Engineer: What surface of the target does this binder cover?

Analyst: The target is a regulator of competence-specific genes from Pseudomonadota. The binder covers a patch of helices and loops where lysine and arginines lie around tryptophans and small polar residues. All structures and binding outcomes here are computed, not measured.

Engineer: The target sequence is: MPLRRPPVPSTTPRATGEPALAALPGLGPKSQAMLAAAGIPDLTTLRRLGSVAAYARVKRSDPRASLNLLWGLEAALTGLPWQTVAREHRTSLLLALDALEEFGAPKTPRR

The starting minibinder, 80 residues long, is: SLEEMLKRVKEAIERVKERIASDDVEIEIANAEPGVEPEIFVMAKFKNGAELPLAVMEEELEDFEEELLEDVEAQLKANQ

Predicted complex (target, then binder):
Amino acid sequence: MPLRRPPVPSTTPRATGEPALAALPGLGPKSQAMLAAAGIPDLTTLRRLGSVAAYARVKRSDPRASLNLLWGLEAALTGLPWQTVAREHRTSLLLALDALEEFGAPKTPRR
Amino acid sequence: SLEEMLKRVKEAIERVKERIASDDVEIEIANAEPGVEPEIFVMAKFKNGAELPLAVMEEELEDFEEELLEDVEAQLKANQ
């Protein structure tokens, strides 16, 4: 037992290659397909973007994306139950979404 | 109102059940939250143990039936 070497910091080596977005709470095969079509094929990409930016990207590629996708994305990133997100985080997520769309659009508030 | 929303959601669920015509999924209203912005939580449960939740508010009612149908059909296909 060569324990004299630094231990390997193996936090999550088991789930390589199969972090299926459709298996996350609140997301299904339709959501996974919509995310992939928007250039978000895996959890690594989703974590880099965050729930709001990921939803905004999907919404641009598929205008029929619903807020259920946004709740599912936030639940997947935070580990919170899906209903908790939809009930308790709705306002803050919608405000963040509105702010993102204003900065990404030519309609900037005038002073 | 929550009562009007419940009626419309129940009718949409029944239409989806008829269109799917499958025993491999159960679709039920899991919870209904009253208040200034009423919200209904719907759950689709599949024989393989998959579960798909949907939240429905007044602004989402027009699209709810098709969203539910598409989600359920995609899951049933994936379960095959």

How do they meet?

Analyst: The binder's second and third strands lie against target W82, while its second helix runs past target P29, K30, R64, S66 and N68.

Engineer: Take D to L at position 71, in the binder's second helix, where the aspartate forms a salt bridge with target K30. By your best estimate, does that strengthen, weaken or preserve binding?

Analyst: It weakens it greatly, by this estimate, and no reliable bound pose emerges. Leucine probably leaves the lysine's charged tip without a polar partner.

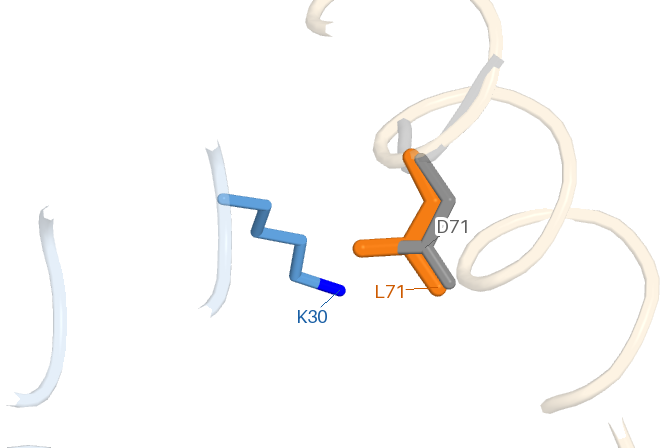
D to L at position 71, overlaid on the earlier pose near target K30, with the old side chain gray, the new one orange and target residues blue. Each close-up shows one of several predicted models, with close polar atoms joined by dashes; the discussion ignores those that don't recur across predictions.

Engineer: Next come E to Q at position 39, P to F at 53, A to M at 74 and Q to K at 75. On the strands, E39 pairs with target R90, and P53 rests against target G26 and W82. In the second helix, A74 grazes target P29 and K30, and Q75 leans on that proline. Does this improve, impair or maintain binding?

Analyst: It likely impairs it severely, and the prediction finds no convincing pose. A lost salt bridge, added bulk or a lysine near a positive surface could each contribute.

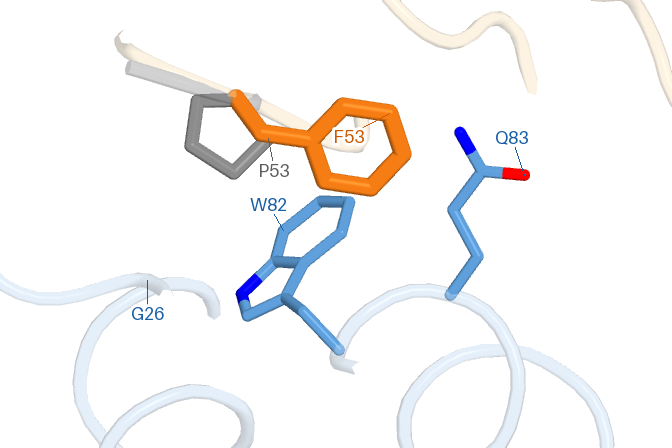
P to F at position 53, overlaid on the earlier pose beside target G26, W82 and Q83.

Engineer: Characterise A to T at position 55 with D to E at 71. A55, on the third strand, touches target W82 and hydrogen-bonds through its backbone to target N68. D71 pairs with target K30.

Analyst: Predicted binding is impaired, and the placement is uncertain. Branched threonine may fit poorly, or the longer glutamate may misplace its charge.

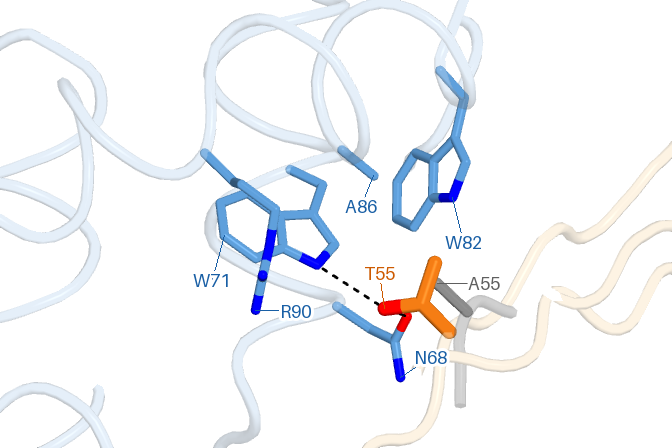
A to T at position 55, among target N68, W71 and W82.

Engineer: In the second helix, try E to D at position 67 and E to S at 70. E67 hydrogen-bonds to target S66 and N68, and E70 forms salt bridges with target K30 and R64. Does this retain, exceed or fall short of the starting design's binding?

Analyst: It falls short in the prediction, with no dependable pose. Both side chains get shorter, so they may no longer reach their partners.

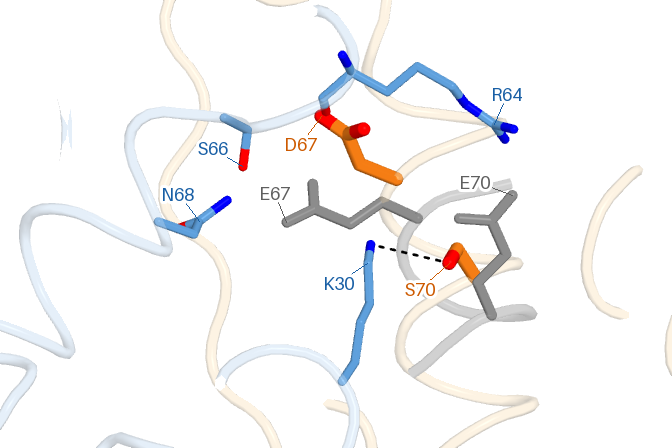
E to D at position 67 and E to S at 70, with target K30, R64, S66 and N68.

Engineer: Now A to V at position 55, E to N at 60, D to G at 71 and A to R at 74. E60, in the second helix, brushes target L67, and the others meet target N68, W82, K30 and P29 as before. Is this an upgrade?

Analyst: No, it's a large predicted downgrade, with no trustworthy pose. Glycine may loosen the helix and arginine may repel target K30, but the effects can't be separated.

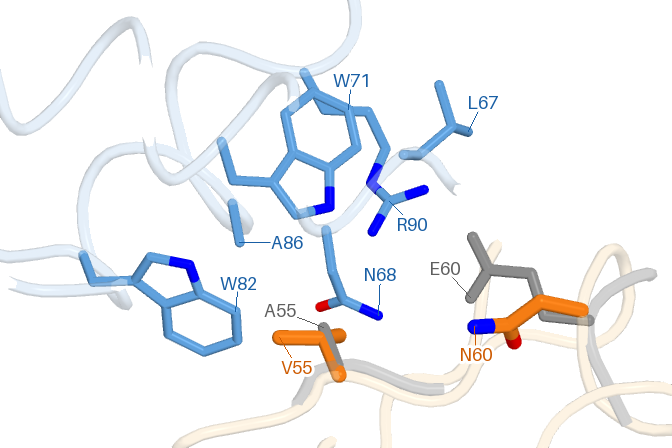
A to V at position 55 and E to N at 60, overlaid on the earlier pose near target L67, N68 and W82.

Engineer: Consider M to R at position 57, a loop residue lying against target R90, with E to D at 70, the partner of target K30 and R64. Is that mutant stronger or weaker?

Analyst: Weaker, as modelled, and its contacts are unresolved. Arginine beside arginine could repel, and aspartate may lack the reach. The starting design is still the best design so far.

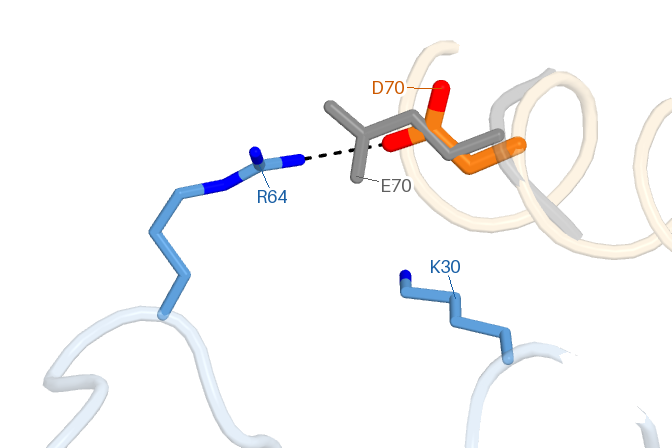
E to D at position 70, with target K30 and R64.

Engineer: What about E to Q at position 33 and D to N at 71? E33, on the first strand, skims target R87, and D71 has its salt bridge to target K30. Would you estimate that binding strengthens, weakens or holds?

Analyst: It strengthens, by this estimate, and both mutations carry forward. Q33 still only skims the arginine, while N71 packs against the lysine. That salt bridge therefore seems dispensable when a small polar residue remains, though the contacts don't explain the gain.

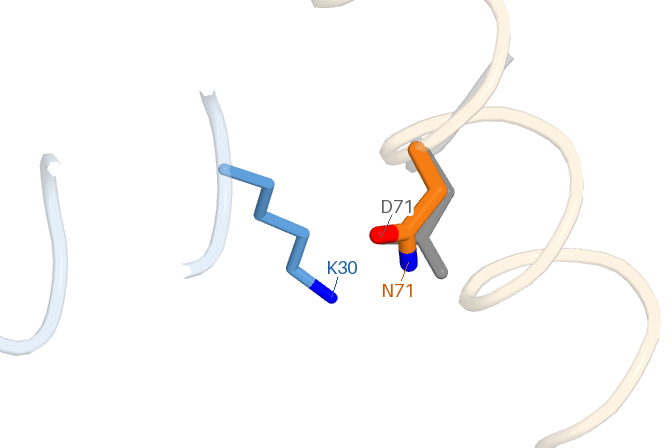
D to N at position 71, beside target K30.

Engineer: On that background, estimate the effect of A to V at position 55, against target N68 and W82, with Q to E at 75, against target P29.

Analyst: It is expected to impair binding heavily, and no clear pose emerges. Valine branches close to the backbone, like threonine, and may crowd the site. The new charge at 75 could also be responsible.

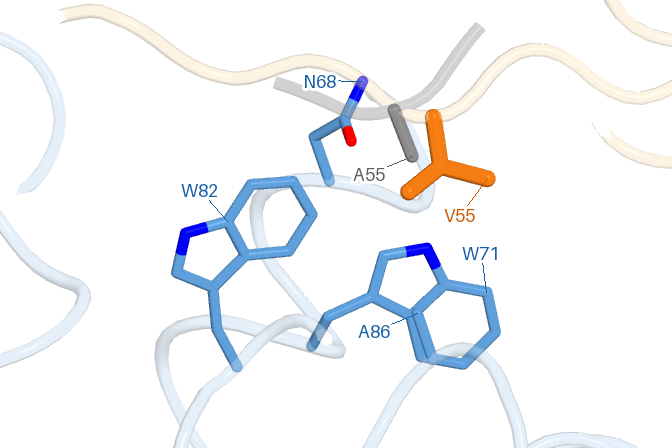
A to V at position 55, among target N68, W71, W82 and A86.

Engineer: Characterise these strand mutations: N to D at position 31, Q back to E at 33, E to I at 39 and A to S at 55. N31 and Q33 lightly touch target Q83 and R87 respectively, E39 pairs with target R90, and A55 meets target N68 and W82.

Analyst: Predicted binding improves, making this the best design so far. D31 and E33 both form salt bridges with target R87. S55 keeps alanine's contacts and adds a hydrogen bond to target N68. I39 gives up its salt bridge and just grazes target A86 and R90. The new polar contacts plausibly outweigh that loss, though no mutation is isolated.

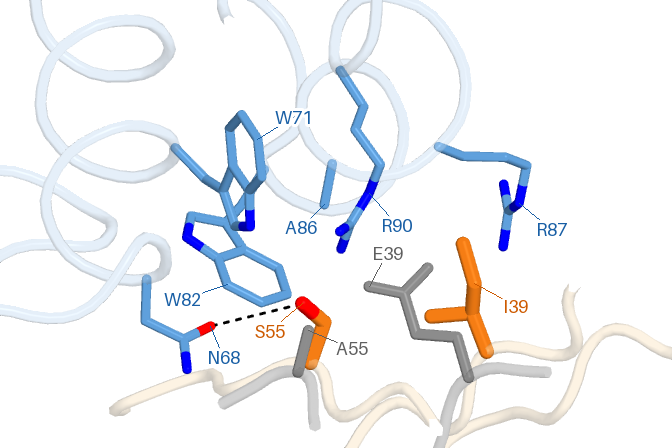
A to S at position 55 and E to I at 39, with target N68, W82, A86 and R90.

Engineer: Then S to Y at position 55, where serine bonds to target N68, and N to W at 71, which rests on target K30. Does this match, exceed or fall short of the best design so far?

Analyst: It falls far short in predicted binding. Y55 keeps the backbone bond, packs against target W71, W82 and A86, and bonds to the backbone of target W82. The binder's W71 touches target K30 and N68. The added contacts don't explain the drop, but strain from the large rings or loss of serine's hydrogen bond might.

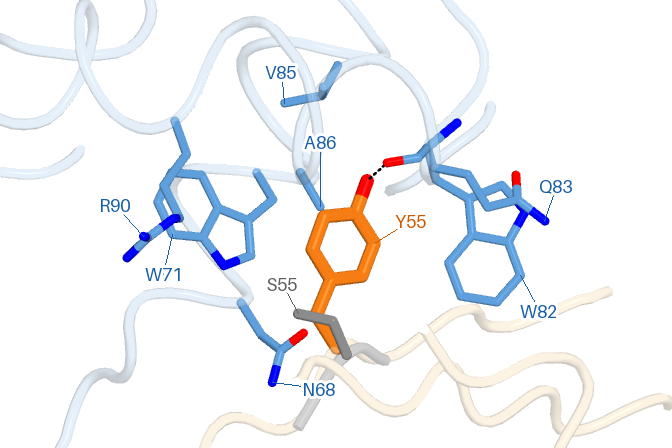
S to Y at position 55, among target N68, W71, W82 and A86.

Engineer: Try E to Y at position 33, I to W at 39, P to Q at 53 and Q to L at 75. E33 pairs with target R87, I39 grazes target A86 and R90, P53 meets target G26 and W82, and Q75 meets target P29. Is it an upgrade?

Analyst: No, it's a steep computed downgrade, without a credible pose. Removing an acid and adding large rings may spoil the sheet's fit.

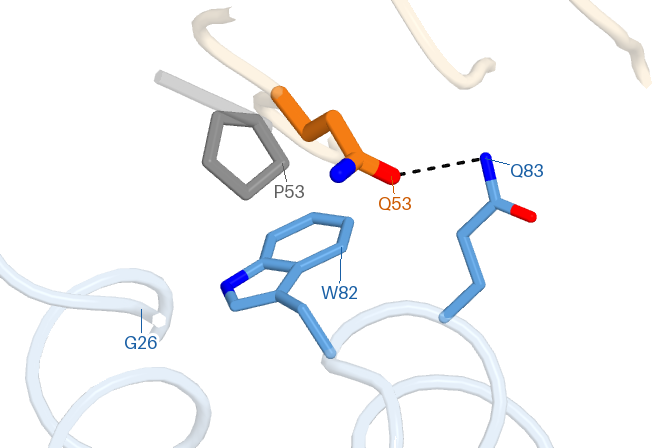
P to Q at position 53, near target G26, W82 and Q83.

Engineer: Take D to Y at position 31, E to Y at 70, Q to I at 75 and A to Y at 78. D31 pairs with target R87 and E70 with target K30 and R64, while Q75 and A78, in the second helix, touch target P29. Stronger or weaker?

Analyst: Much weaker, as predicted. Y31 packs against and hydrogen-bonds to target R87, and Y70 lies against target K30, but their salt bridges are gone. I75 and Y78 make no lasting contact, and S55 loses its packing on target W82. Bulk seems a poor substitute for charge pairing here.

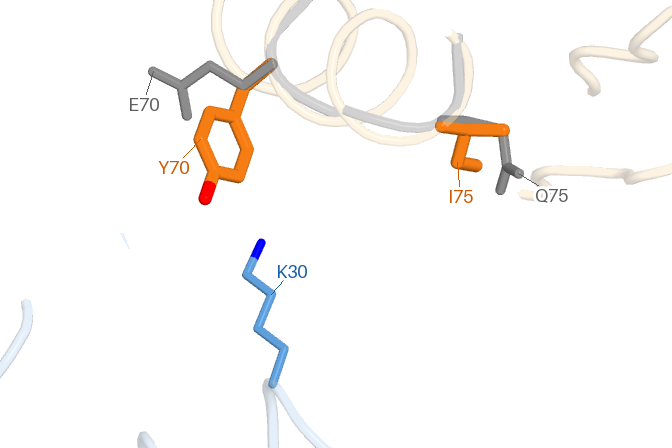
E to Y at position 70 and Q to I at 75, near target K30, with the old binder overlaid on the new pose.

Engineer: What is your estimate for P to I at position 53, against target G26 and W82, with E to M at 60, which brushes target L67?

Analyst: Binding weakens, by this estimate. I53 keeps target W82 but loses G26, M60 only skims target S66, L67 and N68, and binder F41 gains contact with target A86. Proline's compact ring may fit better, though either mutation could be the cause.

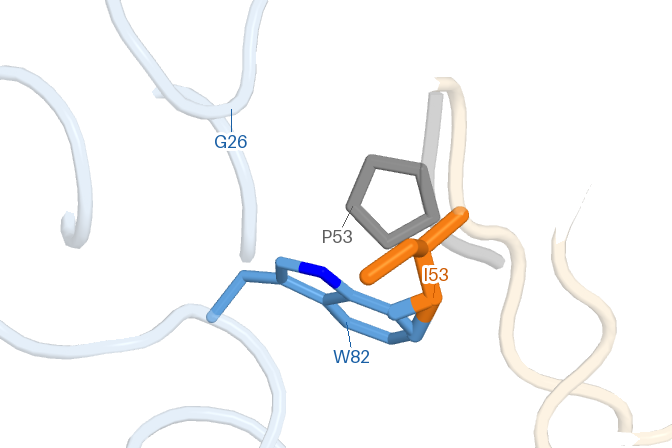
P to I at position 53, with target G26 and W82.

Engineer: Now M to K at position 43, on the second strand with no regular target contact, and M to Q at 57, against target R90. Does that improve, impair or maintain binding?

Analyst: It likely improves it, according to the prediction, and both are kept. Q57 hydrogen-bonds to target R90, while K43 makes no consistent contact. An amide oxygen suits arginine, which may explain the gain, but K43 could contribute indirectly.

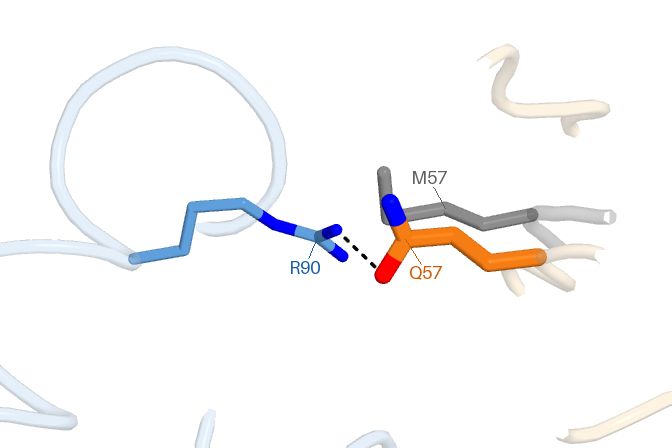
M to Q at position 57, beside target R90.

Engineer: Characterise E to K at position 67 alone, replacing the glutamate that hydrogen-bonds to target S66 and N68.

Analyst: Modelled binding is badly impaired, with no settled pose. Lysine's side chain cannot accept hydrogen bonds, and the positive surroundings probably repel it.

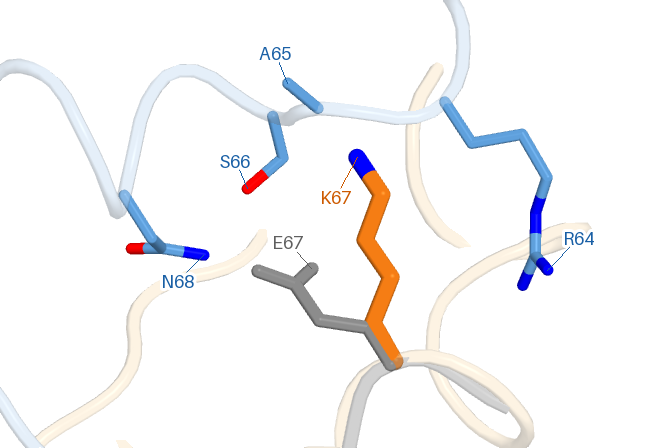
E to K at position 67, overlaid on the earlier pose near target R64, S66 and N68.

Engineer: And E to D at position 59, in the second helix, with no stable target contact? Does it retain, exceed or fall short of the binding of the best design so far?

Analyst: It exceeds it in the prediction, so it stays. D59 has no stable contact either. Binder P53 picks up packing against target G26, as seen in the starting design, but the cause of the gain is unclear.

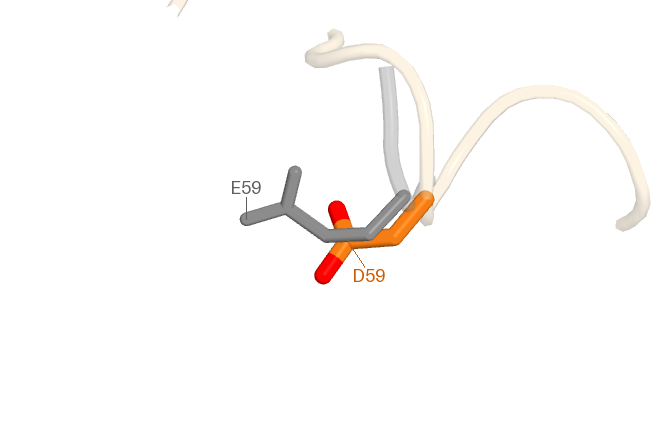
E to D at position 59, with no target residue near enough to draw.

Engineer: Which design is best overall?

Analyst: That last mutant, which has a confident modelled interface and is predicted to bind far better than the start: SLEEMLKRVKEAIERVKERIASDDVEIEIADAEPGVEPIIFVKAKFKNGAELPLSVQEDELEDFEEELLENVEAQLKANQ

It carries D31, I39, K43, S55, Q57, D59 and N71, with position 33 back at glutamate.

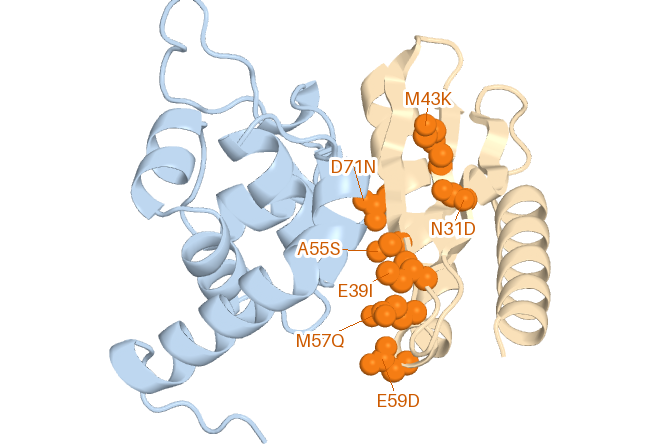
The final complex, with the target pale blue, the binder pale orange and side chains that differ from the start as orange spheres.

Engineer: So what does this target want from a binder?

Analyst: The predictions favor acids and amides facing its positive residues: D31 and E33 for target R87, Q57 for target R90, and E70 for target K30 and R64, with a compact, polar N71 alongside. They favor E67 accepting hydrogen bonds from target S66 and N68, and a small serine at 55 bonding to target N68 and W71. For packing, binder F41 and P53 cover target W82, I39 meets target R90, and Q75 and A78 rest on target P29.

They disfavor lysine at binder position 67 and leucine at 71. Less certainly, because those mutations came in groups, they argue against shortening the glutamates at 67 and 70, putting branched or bulky residues at 55, and adding large aromatic rings across the interface.